Researcher: The target is a cupin type-2 domain-containing protein from Halobacteria, possibly just one domain of it, and the design is an 87-residue minibinder.

Target sequence: MEEVPQAACETVEAVDGVHLTQMAVGEEMSVQQFHIDPGAAVPEHSHRHEQVGYVVKGTFTFHVNGEEYVIGPGDSYVVPSEEPHEARNDGEEPVRGIDVFSPPRPNPDWQD

Starting design: QSLREAVEDFFARFAAARGFDESSPAFQRIVSFALRGGSEDGGRFQELFRDLLREAGQFDPDQASYEFLRFYGAFERALRRAEAASR

The two are predicted to dock like this:
């Protein structure tokens, strides 16, 4: 067992208002915490990792294949490998939650 | 036309930081796409970014999507600075 406290993790503001914290990384999966400011969005993108998420606070709105999915606190979601998705905080409070990726999704070296 | 200059300057700095060949077809395609305002199409912008990484021998399927998000964020920030400065 390995403990990974949030205080030991680096938070990156990948897109303005989108704060991502890579946390525990195992051999088969990794967990990322997100905090999305009101009005901020993760632009449409895809990745090889299957993504399973859980919303702790706020309302997280996904746009996938022309459909809108509104995810509230206590609810979960799955994004299949390579499925393009955009995720937005269209509300007035922060959106917080976690994403679990399989295979593990490590942070790259940062570039400017 | 400060926005055009901002796009060109961003990509020149990005190429310098990553060692990209600015004359390459993949580099020219993503710059042209961005100059046409195509960055609002995130899926297509990501595909062009992946092509650039592949051409440069820098594509890692485990990291590329985070690299795209950070690239996108830096690009949008550069445009916002240019808009603010032109007022």
């Amino acid at each position: 067992m390995e403990e990974v406290p949030q205080a030991a993790c680096e938070t990156v503001e990948a897109v303005d208002g989108v704060h991502l914290t890579q946390m525990a990384v195992g051999e088969e999966m990794s967990v990322q915490q997100f905090h999305i400011d009101p009005g901020a969005a993760v632009p449409e993108h895809s990745h090889r990792h299957e993504q399973v998420g859980y919303v702790v606070k706020g309302t997280f709105t996904f746009h996938v294949n022309g459909e809108e999915y509104v995810i509230g606190p206590g609810d979960s979601y799955v994004v299949p490998s390579e499925e393009p998705h955009e995720a937005r905080n269209d509300g007035e409070e922060p959106v917080r939650g976690i994403d679990v990726f399989s295979p593990p999704r490590p942070n790259p070296d940062w570039q400017d | 036309q400060s926005l055009r200059e901002a796009v060109e300057d961003f990509f020149a700095r990005f190429a310098a930081a990553r060692g990209f060949d600015e004359s390459s077809p993949a580099f020219q395609r993503i710059v042209s796409f961005a100059l046409r305002g195509g960055s609002e199409d995130g899926g297509r912008f990501q595909e062009l970014f992946r092509d650039l990484l592949r051409e440069a021998g820098q594509f890692d399927p485990d990291q590329a999507s985070y690299e795209f998000l950070r690239f996108y964020g830096a690009f949008e920030r550069a445009l916002r600075r240019a808009e603010a400065a032109s007022r």

How does the design sit?

Modeller: All structures and binding outcomes here are computed, not measured. The binder's helix 4 lies across target V42, P43, H45 and the stretch from R105 to W110, with its arginines reaching target D16. Helix 3 runs beside the target's E44 to S46 loop, binder D62 pairs with target R48, and helix 1 meets target Q111.

Researcher: Each trial alters the parent, the best design so far. What does R70L do in helix 4?

Modeller: Predicted affinity is about unchanged, so the parent stays. Arginine rests against target V12, A14 and W110, while leucine meets A14 and P108. Binder F14 and R18 gain contact with target W110, but binder Y66 loses target Q32 and P106, so the changes may cancel.

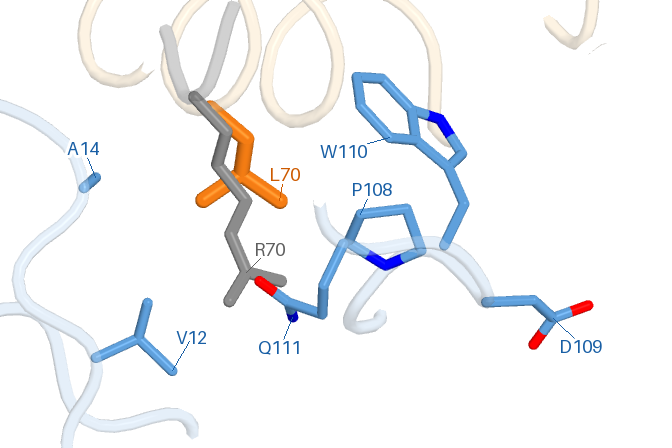
R70L near target V12, A14, P108 and W110, with the old side chain gray, the new one orange and target residues blue. These views use one predicted model apiece and draw its polar contacts as dashes; the description keeps to bonds found in a majority of the models.

Researcher: And Q46R, in helix 3?

Modeller: Predicted affinity falls sharply. Glutamine lies against target H45 and hydrogen bonds to the S46 backbone. The variant cannot be placed reliably, but a longer, charged side chain may fit this spot poorly.

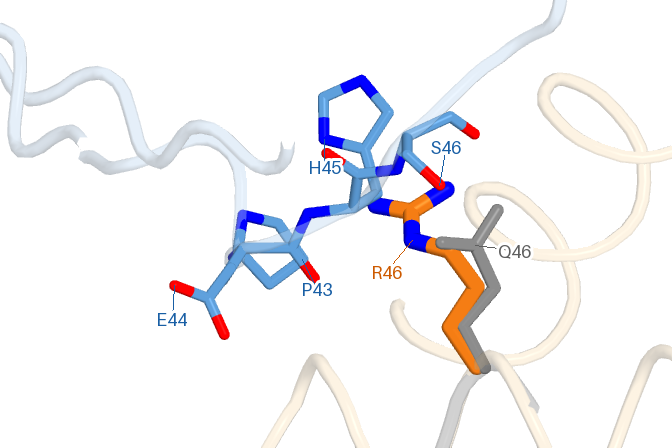
Q46R, overlaid on the parent's pose, beside target P43 to S46.

Researcher: What about L69Y, in helix 4?

Modeller: It is predicted to weaken binding greatly. Leucine nestles among target V42, P43 and H45. No dependable placement emerges for the variant, and I infer that tyrosine is an awkward shape for that space.

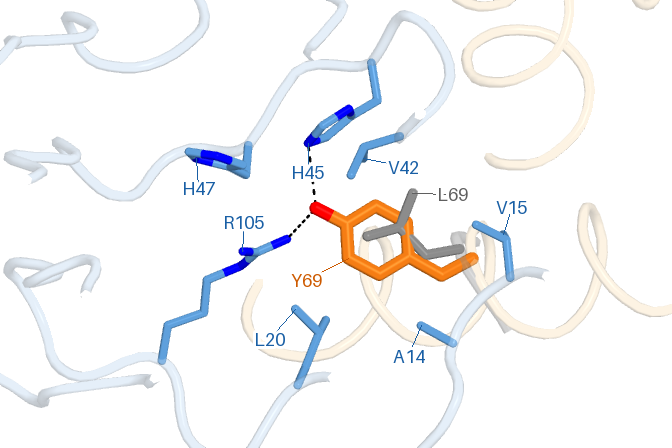
L69Y among target L20, V42, H45 and R105.

Researcher: R18V, R50V and F68L together?

Modeller: That is a much poorer predicted binder, with an uncertain position. In the parent, R18 hydrogen bonds to target Q111, R50 engages target S46 and E82, and F68 touches target H45. Valine cannot make those polar links and leucine lacks the ring, but the blame cannot be divided.

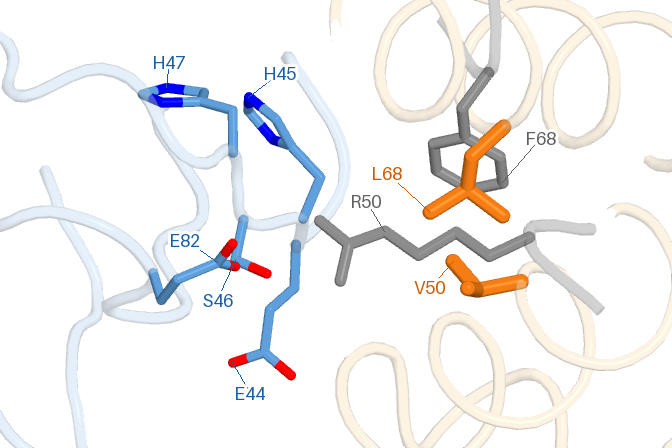
R50V and F68L near target H45, S46 and E82.

Researcher: What happens with G43L, in helix 3?

Modeller: Predicted affinity rises, and this becomes the parent. Glycine offers only a backbone hydrogen bond to target E44. Leucine instead fits against target E44, H45 and P84, probably burying surface that glycine leaves open. Binder D41 also no longer sits near the like charge of target E44, and binder D62 gains a backbone hydrogen bond to target H49.

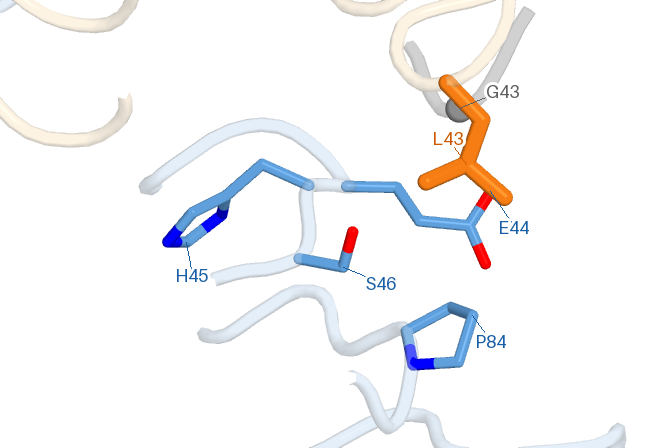
G43L beside target E44, H45 and P84.

Researcher: And R70L on this parent?

Modeller: Here it is predicted to strengthen binding, and it is kept. Leucine holds target A14 and lets go of V12. Binder F14 gains target W110 and binder E67 gains target P108, although binder R77 loses its salt bridge to target D16. A compact nonpolar side chain may let its neighbours settle, but the earlier tie shows that the benefit depends on context.

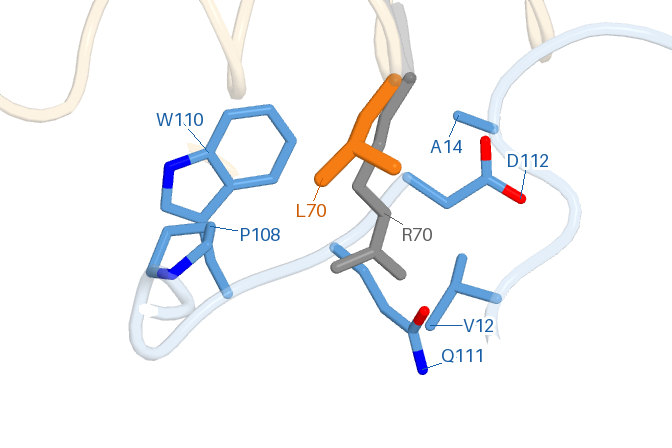
R70L near target V12, A14, P108 and W110.

Researcher: What about G42A, L69Y and E76A?

Modeller: The predicted effect is negative, so none is kept. Binder A42 makes fuller contact with target E44, and A76 gives up a faint touch on target V15. Binder Y69 reaches target L20 and hydrogen bonds to H45 and R105, but leaves P43, while binder Y66 loses target Q22 and R105. Tyrosine may displace its neighbour, though this trial does not isolate it.

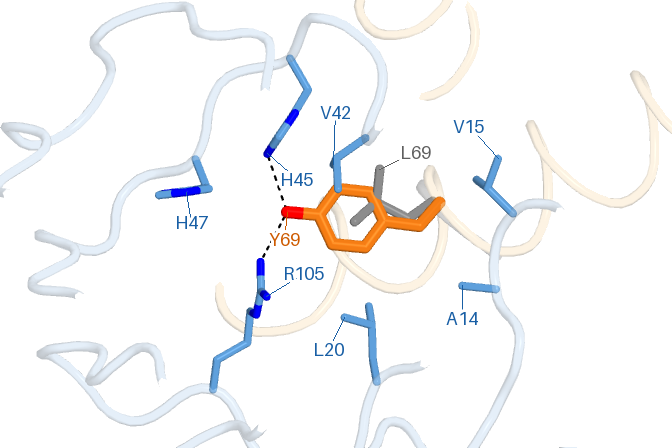
L69Y surrounded by target L20, V42, H45 and R105.

Researcher: R81A, toward the end of helix 4?

Modeller: Predicted binding holds level, and the parent stays. Neither side chain has a lasting contact with the target.

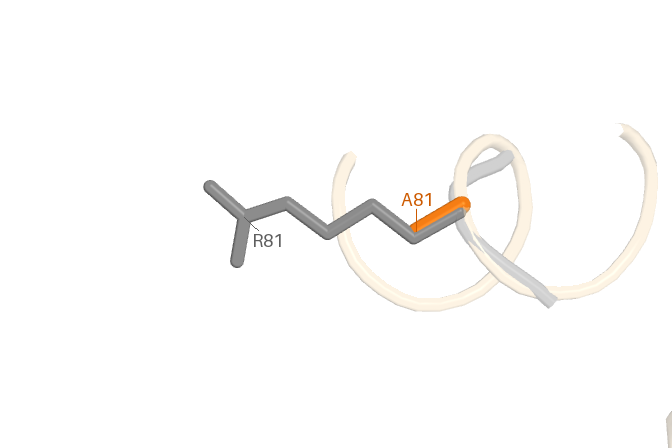
R81A, with no target residue near enough to draw.

Researcher: How do L43S, Q46A and Q63N fare?

Modeller: They are predicted to impair binding severely, leaving the binding mode unresolved. Serine and alanine remove much of what helix 3 lays against target H45 and its neighbours. Asparagine shortens a loop residue that hydrogen bonds to the target's P106 backbone. Any of these could contribute.

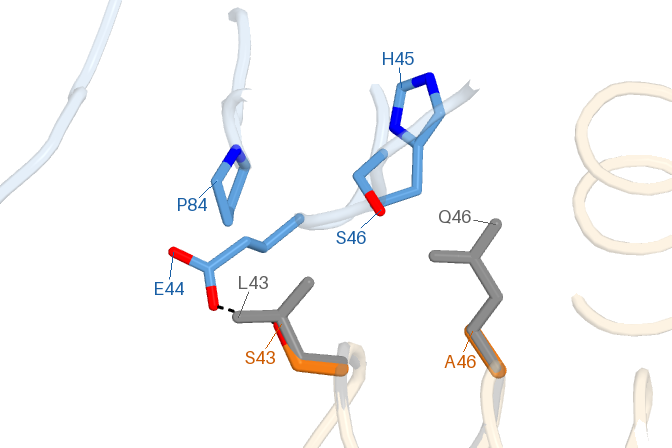
L43S and Q46A beside target E44, H45, S46 and P84.

Researcher: R18S, L70A and R80E?

Modeller: Predicted affinity falls steeply, with no trustworthy structure to inspect. The substitutions shrink the side chains touching target W110 and A14, and put an acid where arginine pairs with target D16. Lost packing and repulsion are both plausible.

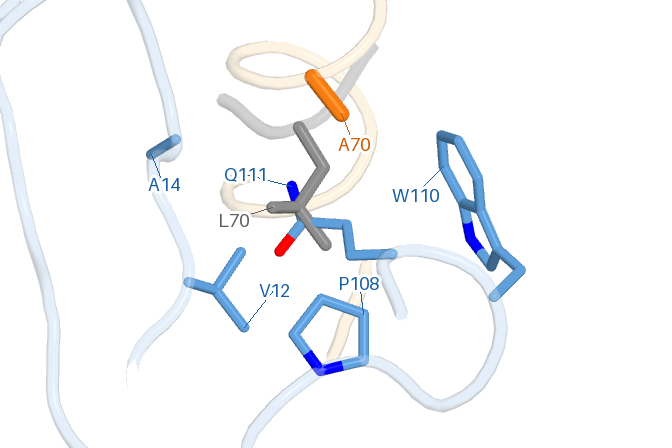
L70A near target V12, A14 and W110.

Researcher: And D62P, F68L and R77E?

Modeller: The predicted effect is strongly negative, and the binder's placement is unclear. Proline has neither the charge to pair with target R48 nor the backbone NH to donate a hydrogen bond. Leucine replaces the ring against target H45, and glutamate reverses a charge paired with target D112. Their shares cannot be separated.

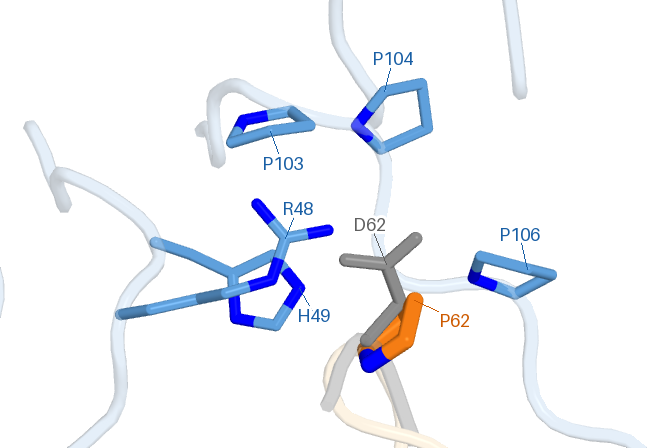
D62P near target R48, H49 and P106.

Researcher: What does R50E do, in helix 3?

Modeller: Predicted affinity hardly moves, and the parent is retained. The hydrogen bond to the target's S46 backbone disappears, as does binder F14's contact with target W110. Tolerance of a charge reversal suggests that R50 contributes little in this parent.

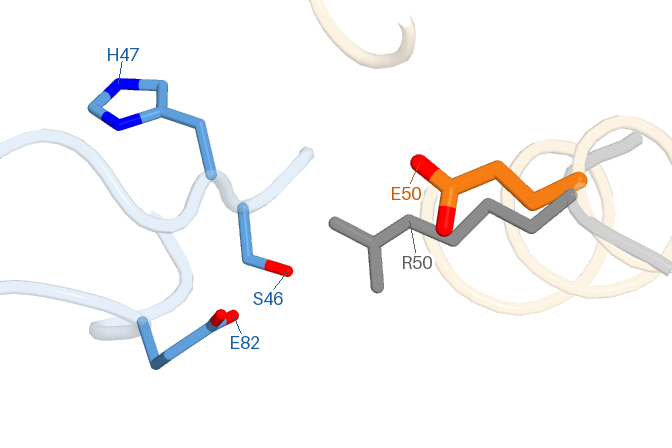
R50E near target S46, H47 and E82.

Researcher: What about A17K, G42S and A84E?

Modeller: This is a better predicted binder, and all three carry forward. In helix 1, alanine only grazes target D112, whereas lysine forms a salt bridge with it and hydrogen bonds to the target's Q111 backbone. Binder S42 turns a glancing contact with target E44 into a hydrogen bond to its backbone. Binder position 84 stays off the target. The new polar links are a likely explanation, but neither is tested alone.

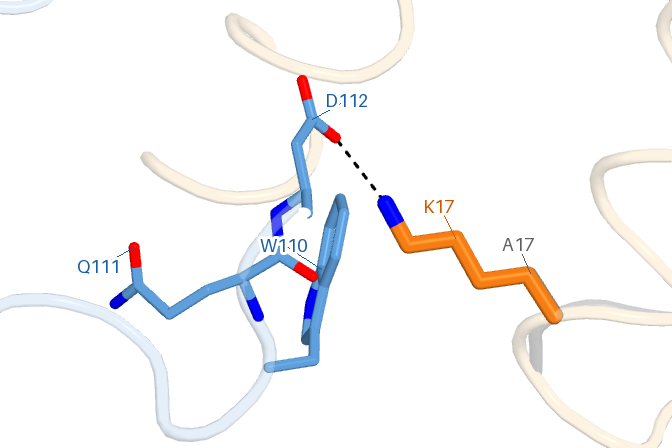
A17K beside target W110, Q111 and D112.

Researcher: S65M with L69V, both in helix 4?

Modeller: Predicted affinity falls a long way, and the variant has no convincing placement. Serine sits against target H47 and hydrogen bonds to R105, so methionine adds bulk while removing the hydroxyl. Valine is shorter than leucine, may underfill the site at target V42, and favors helices less. Either could be responsible.

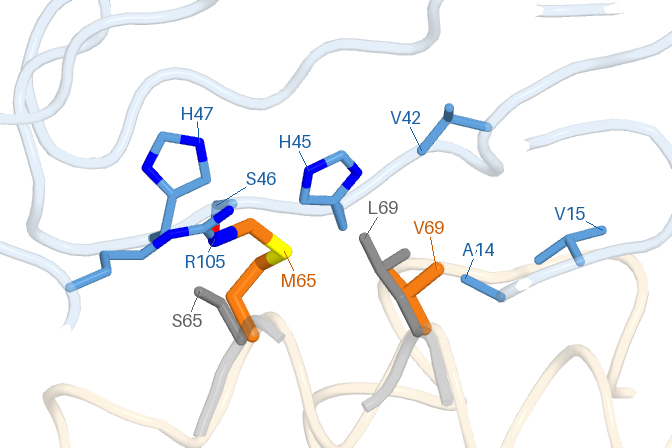
S65M and L69V near target V42, H45, H47 and R105.

Researcher: And R81A on the present parent?

Modeller: Again the predicted effect is neutral, and it is not kept. The position remains clear of the interface.

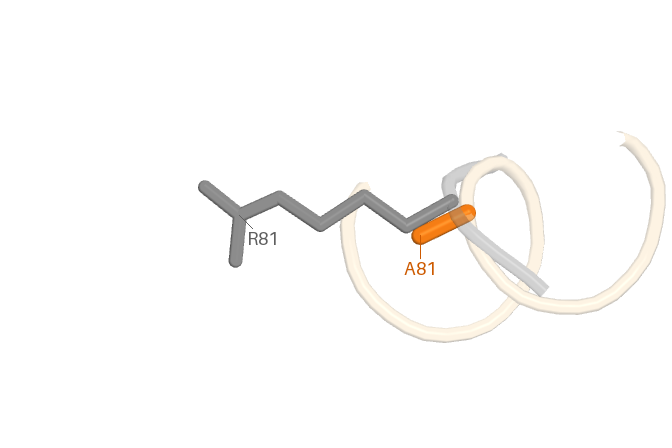
R81A, with no target residue within drawing range.

Researcher: Q46F, R50K and E76H?

Modeller: They are predicted to weaken binding. Phenylalanine only skims target H45 and S46, without glutamine's hydrogen bond. Lysine loses target S46, histidine loses the slight contact with target V15, and binder F68 comes off target H45. Given the earlier trials at binder positions 46 and 50, I suspect Q46F most.

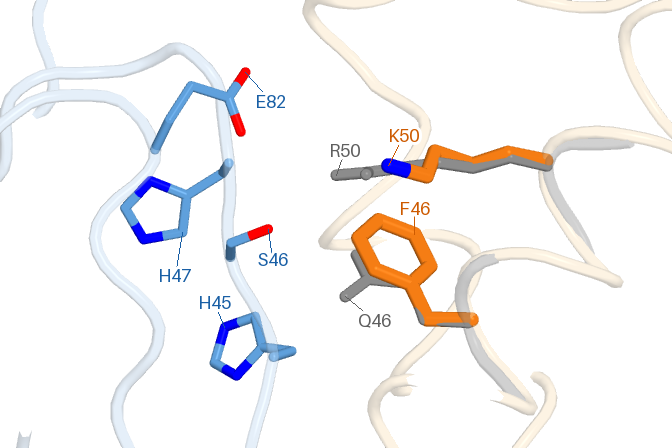
Q46F and R50K near target H45, S46 and E82.

Researcher: What does Y66L do, in helix 4?

Modeller: Predicted binding is much the same, so tyrosine stays. Leucine keeps target Q22, R105 and P108 while losing L20 and N107. The aromatic ring appears dispensable here.

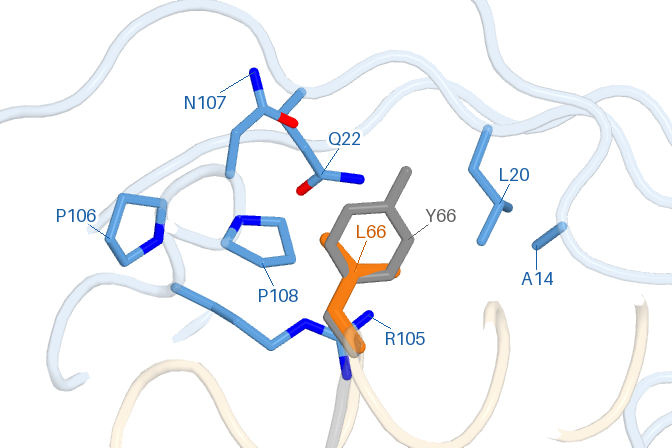
Y66L among target L20, Q22, R105, N107 and P108.

Researcher: R80K, further along that helix?

Modeller: There is no clear change in predicted affinity, and the parent stands. The salt bridge with target D16 fades to a marginal contact, suggesting that this pairing is not essential.

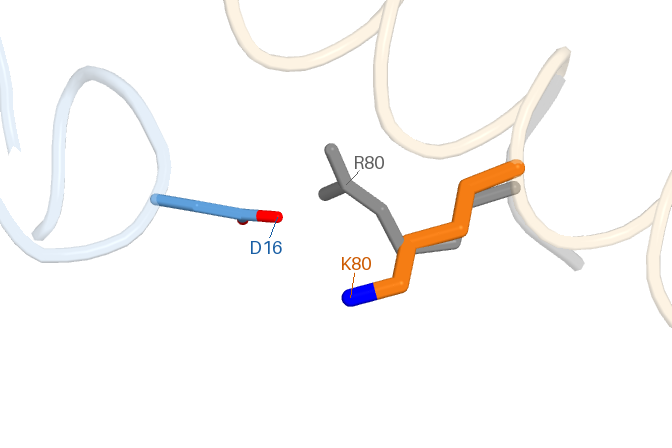
R80K beside target D16.

Researcher: And D60N with Q63T, in the loop before helix 4?

Modeller: The pair is predicted to improve binding, and both are kept. Threonine gives up glutamine's hydrogen bonds to the backbone of target N107 and D109, and rests against P106 as well as P108. Binder L70 loses a contact with target P108, and position 60 stays off the target. A small side chain may suit the proline rings, but removing the aspartate's charge could also matter.

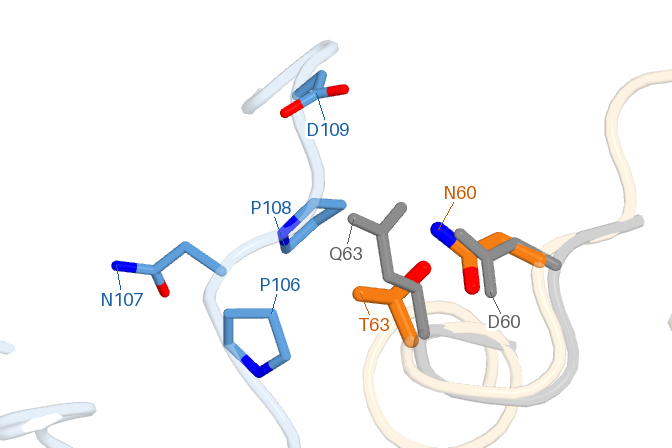
Q63T and D60N near target P106 to D109.

Researcher: Which design is best overall?

Modeller: That one, a far better predicted binder than the start, with a confidently modelled interface. It carries A17K, G42S, G43L, D60N, Q63T, R70L and A84E.

Final design: QSLREAVEDFFARFAAKRGFDESSPAFQRIVSFALRGGSEDSLRFQELFRDLLREAGQFNPDTASYEFLLFYGAFERALRRAEEASR

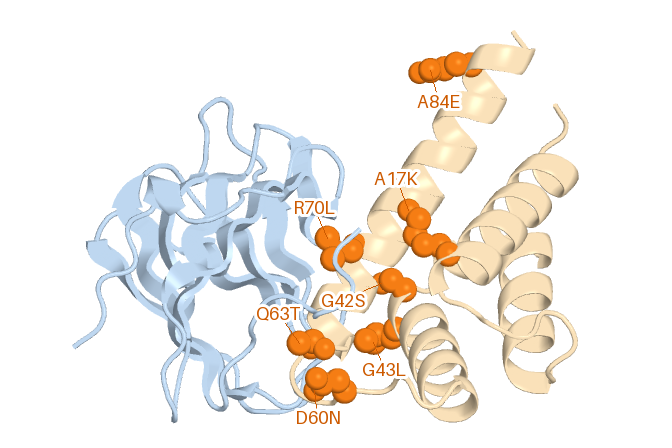
The final complex, with the target pale blue, the binder pale orange and side chains that differ from the start as orange spheres.

Researcher: What does this target want from a binder?

Modeller: The predictions favor close coverage of the target's V42 to S46 stretch, with leucine at binder positions 43 and 69 and glutamine at 46. Leucine at 70, against target A14, helps once L43 is present.

Evidence from combined substitutions is less certain, but favors serines at binder 42 and 65 for hydrogen bonding, phenylalanine at 68 against target H45, and threonine at 63 against the target's prolines. It also supports matched charges, with binder K17 facing target D112, D62 facing R48, and R77 and R80 facing D16.

Binder positions 50 and 81 look permissive, while 66 accepts leucine and 80 accepts lysine. The predictions argue against arginine at 46 and tyrosine at 69 and, more tentatively, against bulk at 65, proline at 62 and acids at 77 or 80.